A nanobody against a YtkA-like domain-containing protein

The target is a YtkA-like domain-containing protein from Macrococcus.

Target sequence: MKKLFIIAASALMLTACGQETQQEGHEGHGTHSESKSVTPLTVDLKVPAKAKAGDSVKITATVKHGKTFVNEADEVMFEIIKDKDMKNSVKEKVKKAKDGVYTLEYTFKEKGNYNVISHVTAHNQHTMPNADIVVE

Starting nanobody, numbered sequentially along the chain: QVQLVESGGGLVQAGGSLRLSCAASGSTANFRFLGWYRQAPGKERELVAAIFIPLGGIYYADSVKGRFTISRDNAKNTVYLQMNSLKPEDTAVYYCAARSVFIKPDYWGQGTQVTVSS

Predicted starting complex, target first:
Amino acid sequence: MKKLFIIAASALMLTACGQETQQEGHEGHGTHSESKSVTPLTVDLKVPAKAKAGDSVKITATVKHGKTFVNEADEVMFEIIKDKDMKNSVKEKVKKAKDGVYTLEYTFKEKGNYNVISHVTAHNQHTMPNADIVVE
Amino acid sequence: QVQLVESGGGLVQAGGSLRLSCAASGSTANFRFLGWYRQAPGKERELVAAIFIPLGGIYYADSVKGRFTISRDNAKNTVYLQMNSLKPEDTAVYYCAARSVFIKPDYWGQGTQVTVSS
Repeated sequence: MKKLFIIAASALMLTACGQETQQEGHEGHGTHSESKSVTPLTVDLKVPAKAKAGDSVKITATVKHGKTFVNEADEVMFEIIKDKDMKNSVKEKVKKAKDGVYTLEYTFKEKGNYNVISHVTAHNQHTMPNADIVVE
Repeated sequence: QVQLVESGGGLVQAGGSLRLSCAASGSTANFRFLGWYRQAPGKERELVAAIFIPLGGIYYADSVKGRFTISRDNAKNTVYLQMNSLKPEDTAVYYCAARSVFIKPDYWGQGTQVTVSS
């Protein structure tokens, strides 16, 4: 006997958000998309645009859920890809943050065009923004 | 160019099991994330289980740990979600999603309904 049915039915009938006029005039239509009801996980990835081979570089990912910093993400991993060689990428996990900032100090040993991807999982969401760096 | 097609949803009694499948077509070589999301009426979409491809890590939401298992058959380009000990709270549309390096947007399947009755 599942008493939970009452709650689910009520919520569905009352909170069909966007049912009010069917389309909010949709200005273009913004229909009832789940994307409008999600508090987003966001990542501000900062990577210097250039470095010299042999230099240590500071790479940071600042992770927020809505306005709140995320210090205990389920995973933060930096993937570093040299010259689009996706098979041989470097992967570095970072477990500790301060004020939502996950930091990797990384030394680029070889010249090349690199892409840095921050893989972030938290709050039942996943995102992986990326940025380029040229190593001369 | 990549398509994801879910199957295996349906109606099942509480305590029962279902196996969802997500067949991928097109180029999958650059995938970095394969995941199952779900969305119940009136709730936010949530990541339920995922495989992180360079390192092979696996993620489960706390609400499904021990009951759900994600797996992948590379030969068939298919990701599975084995759902055991199902509860009415697992009732949702389940979506398969994939993320690739350098390619936007994310790829999503059409969704498959799972309904768990008492």

Every structure and outcome described here is computed, and none comes from a binding experiment.

The first mutant is L55->I, in the nanobody's CDR2, where leucine rests against the target's M77, K91 and K93. The substitution is predicted to be deleterious. No reliable binding mode emerges, but since the two side chains are isomers, shape is the likely issue: isoleucine branches nearer the backbone and may fit less well between methionine and the lysine stems.

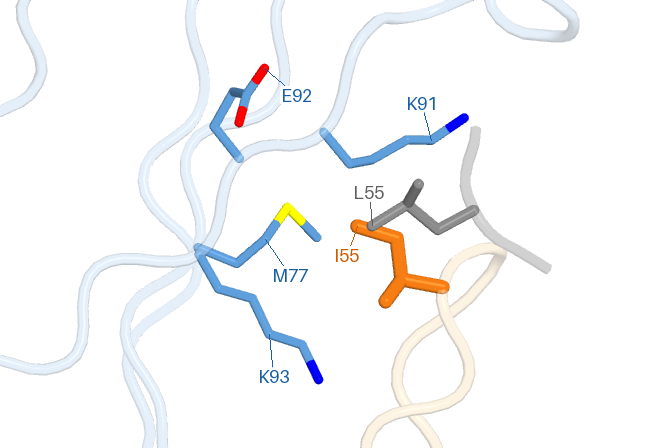
L55->I beside target residues M77, K91 and K93, with the old side chain gray, the new one orange and the target's residues blue. Here and below, any dashes link polar atoms that lie close in one sampled model; the description keeps to bonds found in a majority of the models.

F52->S replaces a CDR2 ring that lies against the target's E75, T121 and H126. Predicted affinity falls steeply, and the complex cannot be modelled with confidence. Serine is probably too small and polar to cover the surface that phenylalanine buries.

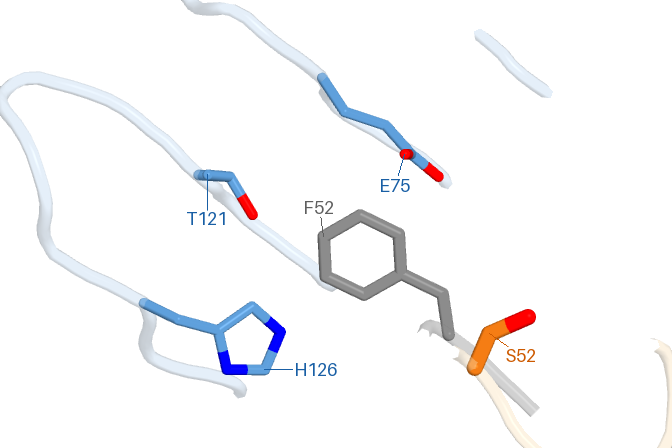
F52->S overlaid on the earlier pose, with target residues E75, T121 and H126.

Y59->R alters a CDR2 tyrosine that contacts the target's D74 and T121 and hydrogen-bonds to its N124. This mutant underperforms in silico. Its position on the target is uncertain, though a flexible arginine may be a poor replacement for a flat, rigid ring.

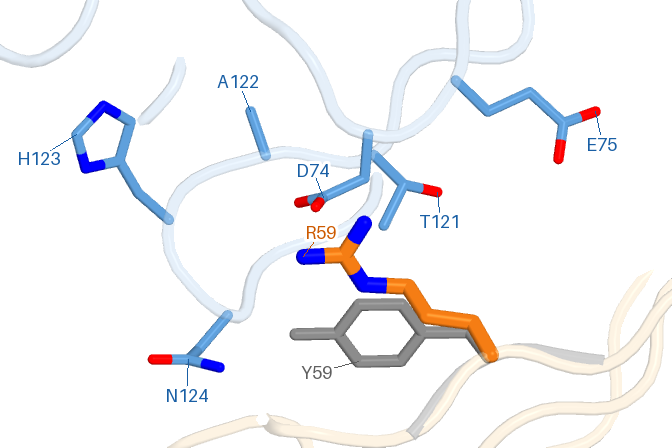
Y59->R overlaid on the earlier pose, near target residues D74, T121 and N124.

R32->N/R99->Q exchanges two arginines. In CDR1, R32 forms a salt bridge with the target's E79, hydrogen-bonds to the backbone of M86 and leans on H119 and M128. In CDR3, R99 touches the target's H126 and M128. The pair is predicted to be very harmful and yields no dependable structure. Asparagine lacks the charge and reach needed for the E79 bridge, but this mutant alone cannot divide the blame.

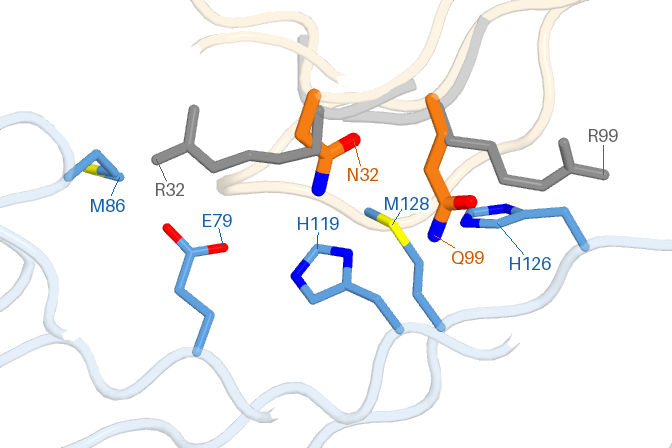
R32->N/R99->Q overlaid on the earlier pose, with target residues E79, M86, H119, H126 and M128.

In F33->G/S100->D, the old CDR1 phenylalanine sits against the target's H126, while the CDR3 serine only grazes its M128. Together the substitutions are predicted to diminish binding greatly. No clear pose results. Loss of the ring, a looser backbone at glycine or a new charge beside methionine could each contribute.

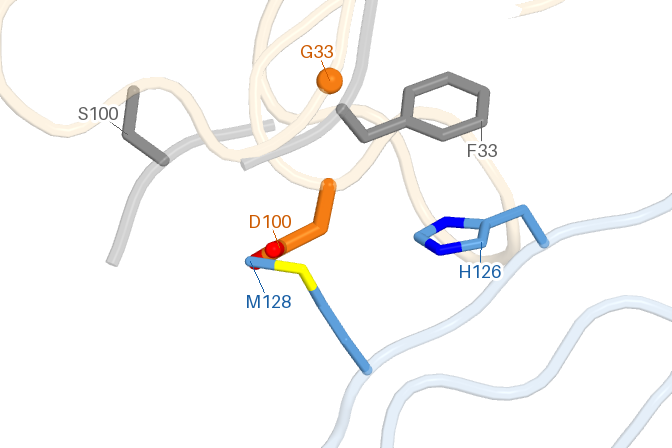
F33->G/S100->D overlaid on the earlier pose, with target residues H126 and M128.

L55->R returns to the leucine that meets the target's M77, K91 and K93. The predicted effect is strongly deleterious, and the model settles on no trustworthy arrangement. Arginine would bring positive charge up to two lysines, which may explain why it fares worse than isoleucine. The site appears sensitive to both shape and charge.

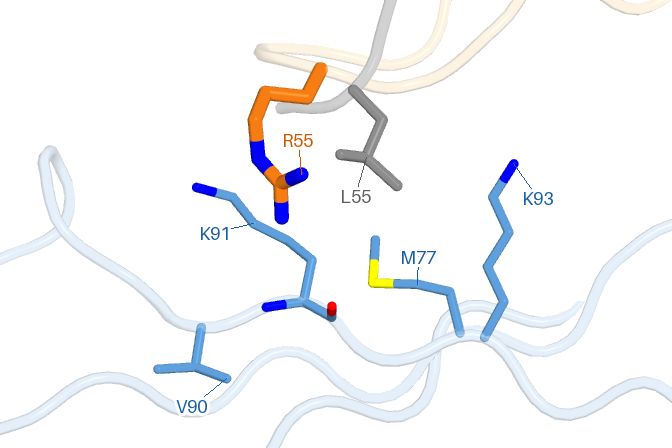
L55->R overlaid on the earlier pose, near target residues M77, K91 and K93.

V101->F/F102->V swaps neighbors in CDR3. V101 contacts the target's I81 and I117, and F102 lies among its I81, K84, M86 and N115. Predicted affinity falls. The new contacts cannot be assigned reliably, but because the composition is unchanged, the placement of the small and large side chains seems to matter.

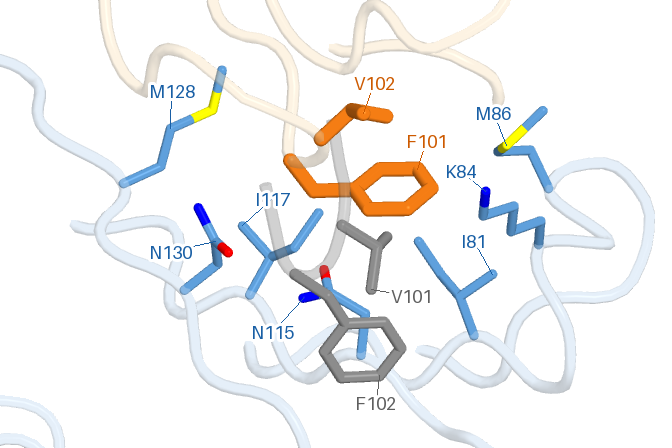
V101->F/F102->V with target residues including I81, K84, M86, N115 and I117.

R99->Q is now made alone, at the arginine lying against the target's H126 and M128. It outperforms the starting design in silico and becomes the best design so far. Glutamine keeps the M128 contact and gives up H126. As the pose shifts, the binder's R32 gains packing against the target's M86, and its F52 loses contact with E75. A shorter, neutral side chain may let the loops settle better where the arginine had no salt bridge. The result also points to R32->N as the likely source of harm in the earlier pair.

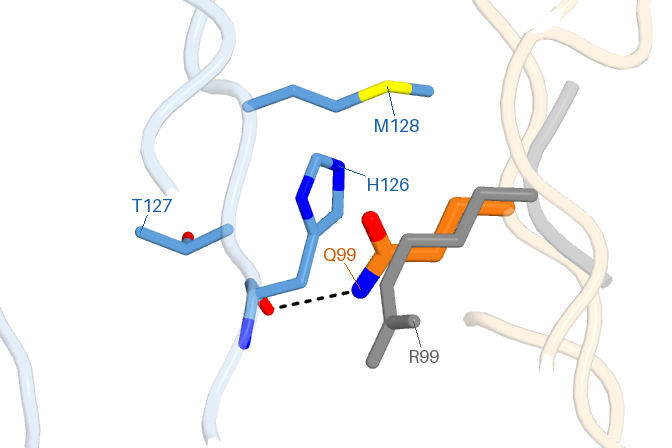
R99->Q with target residues H126, T127 and M128.

With Q99 carried forward, Y59->R is tried again, replacing the tyrosine that touches the target's D74 and T121 and hydrogen-bonds to N124. It is predicted to be harmful in this background too. In a shifted pose, arginine still contacts D74 and T121 and makes a salt bridge with D74, but the hydrogen bond to N124 is gone. The new charge pair apparently does not repay the loss of the tyrosine.

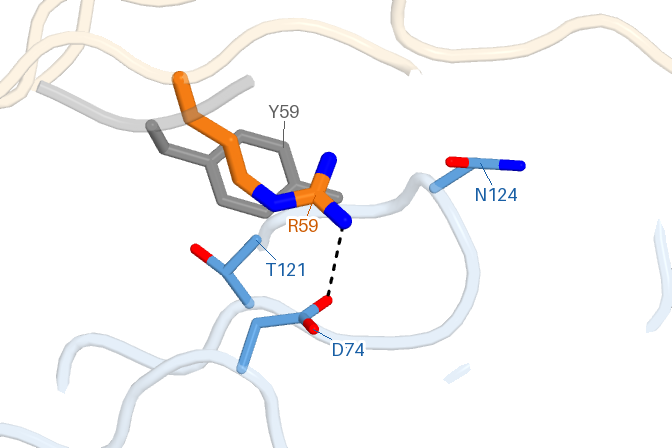
Y59->R with target residues D74, T121 and N124.

F33->R puts a charged side chain in place of the ring that meets the target's H126. The mutant badly underperforms the best design so far in silico, and no convincing complex is found. Arginine probably cannot reproduce the packing of phenylalanine against histidine, and its charge would be costly to bury.

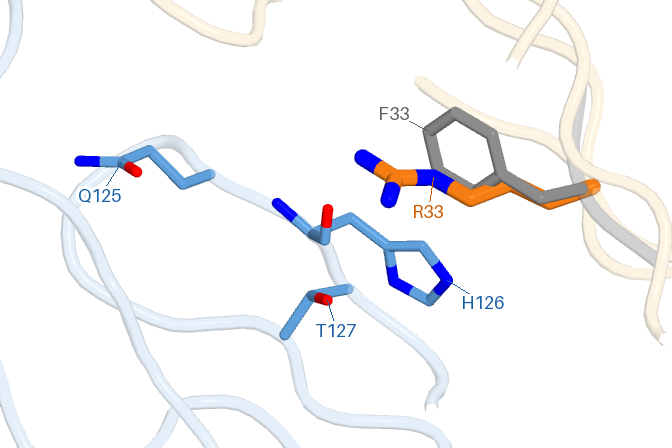
F33->R overlaid on the earlier pose, with target residues Q125, H126 and T127.

S100->L enlarges the CDR3 serine that brushes the target's M128. The change is predicted to be neutral and is not kept. Leucine also makes only glancing contact with M128, while the pose moves and the binder's R32 loses its packing against M86. The extra hydrophobic bulk seems to find little to cover.

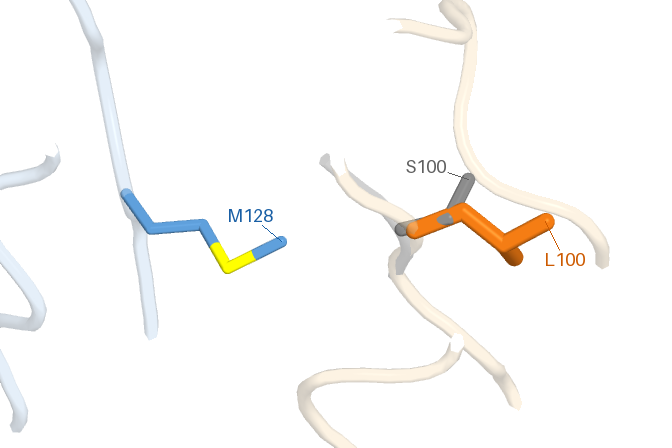
S100->L beside target residue M128, with the old binder overlaid on the new pose.

F33->I offers an aliphatic replacement for the phenylalanine next to the target's H126. Predicted affinity drops sharply, and the binding mode is unresolved. Taken with the arginine result, this suggests that hydrophobicity alone is insufficient and that the flat aromatic ring is what suits the histidine.

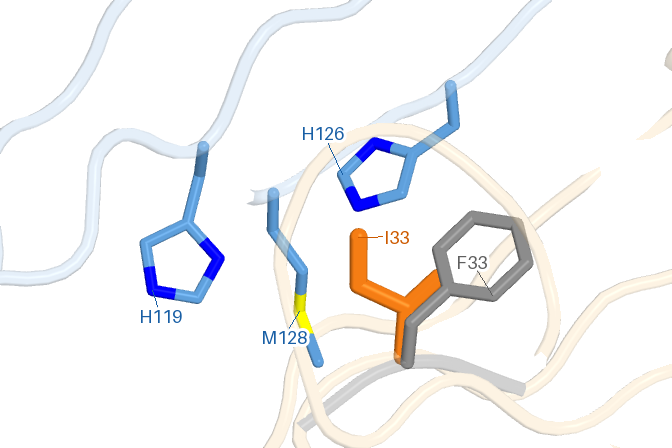
F33->I overlaid on the earlier pose, with target residues H119, H126 and M128.

G57->K/K104->N changes a CDR2 glycine and a CDR3 lysine, neither of which has a lasting contact with the target. The pair is predicted to boost binding greatly, and this mutant becomes the best design so far. K57 forms a salt bridge with the target's E75, despite lying near the like-charged K93, while N104 makes no consistent contact.

The pose also shifts, drawing in more of the framework. The binder's Q39 hydrogen-bonds to the backbone of the target's K36, and its E44 meets K36 and hydrogen-bonds to the backbone of T39. The binder's R32 keeps its salt bridge with E79 but loses close packing with E79 and H119, along with its hydrogen bond to M86. The new salt bridge and framework contacts plausibly outweigh these losses, although neither substitution is tested alone and the credit belongs to the pair.

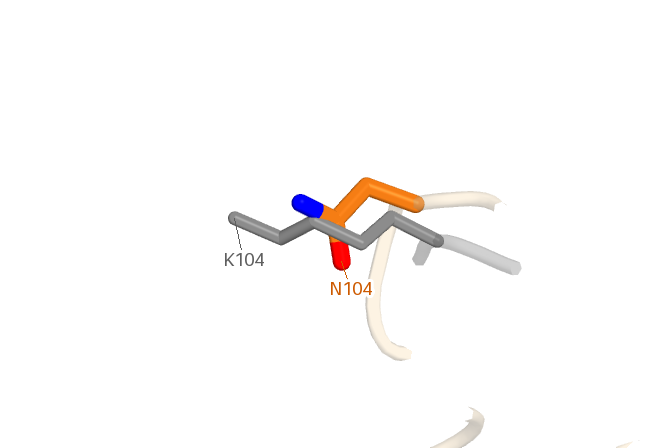
The K104->N substitution, with no target residue close enough to be drawn.

In the design carrying K57, Q99 and N104, V101->Y replaces a valine that now contacts the target's M86 and I117. It is predicted to be highly deleterious. Tyrosine keeps those contacts and reaches I81, but the pose changes and the binder's F102 loses its hold on I81 and M86. The larger ring seems to crowd its neighbor off the hydrophobic patch, which may also have happened in the earlier swap.

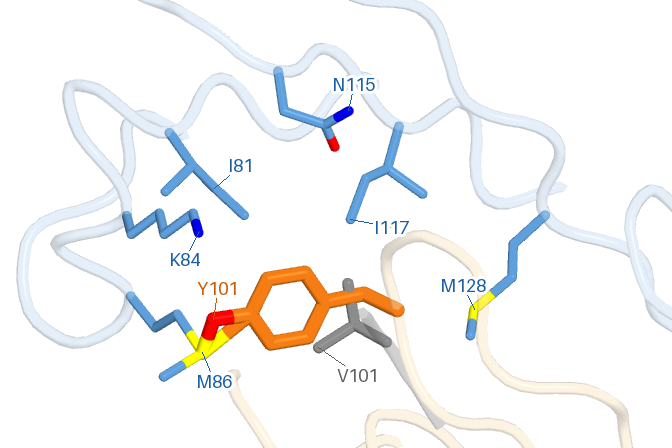
V101->Y with target residues including I81, M86 and I117.

F33->L/V101->Y replaces both the ring against the target's H126 and the valine against its M86 and I117. This mutant underperforms the best design so far by a wide margin in silico, with no credible pose. V101->Y is already harmful in prediction, so the effect of leucine cannot be separated, though it evidently provides no rescue.

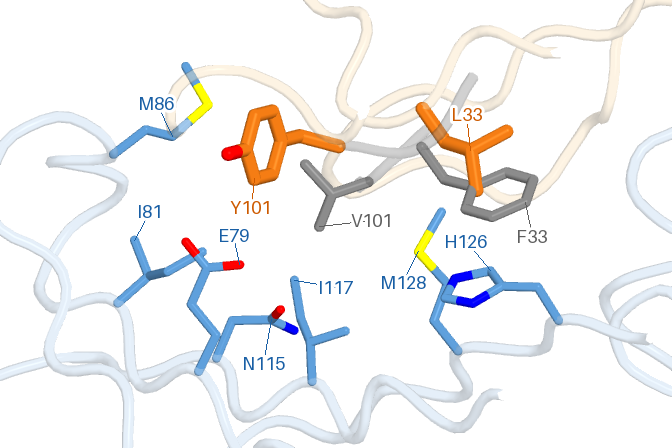
F33->L/V101->Y with target residues including I81, M86, I117 and H126.

The best design overall is G57->K/R99->Q/K104->N. It far outperforms the starting nanobody in silico, and its interface is modelled with confidence.

Final sequence: QVQLVESGGGLVQAGGSLRLSCAASGSTANFRFLGWYRQAPGKERELVAAIFIPLGKIYYADSVKGRFTISRDNAKNTVYLQMNSLKPEDTAVYYCAAQSVFINPDYWGQGTQVTVSS

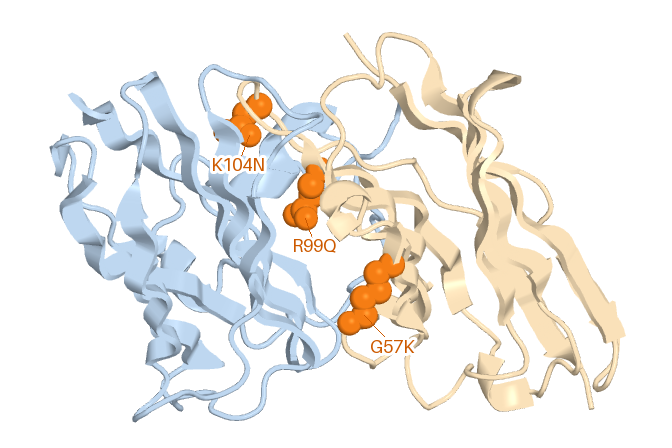
The final complex, with the target pale blue, the binder pale orange and the side chains that differ from the start as orange spheres.

Against this target, the predictions favor a binder that lays aromatic rings on the strand bearing T121 and H126. Phenylalanine at binder position 33 meets H126, phenylalanine at 52 covers T121 and H126, and tyrosine at 59 covers D74 and T121. Leucine suits position 55, against the target's M77, K91 and K93. The patch around the target's I81, M86 and I117 appears to want a small hydrophobic residue at binder position 101 followed by phenylalanine at 102.

Positive charge is favored where it meets an acid without displacing a ring: the binder's R32 pairs with E79, and its K57, introduced together with N104, pairs with E75. Neutral glutamine is preferred to arginine at binder position 99, beside the target's M128, while position 100 accepts leucine without gain. Framework residues Q39, E44, E46 and L47 complete the modelled interface along the target's K36 to T39 and N124, though their importance is untested. The predictions argue against removing the rings at 33, 52 and 59, placing isoleucine or positive charge at 55, shortening and neutralizing R32, and putting a bulky aromatic at 101.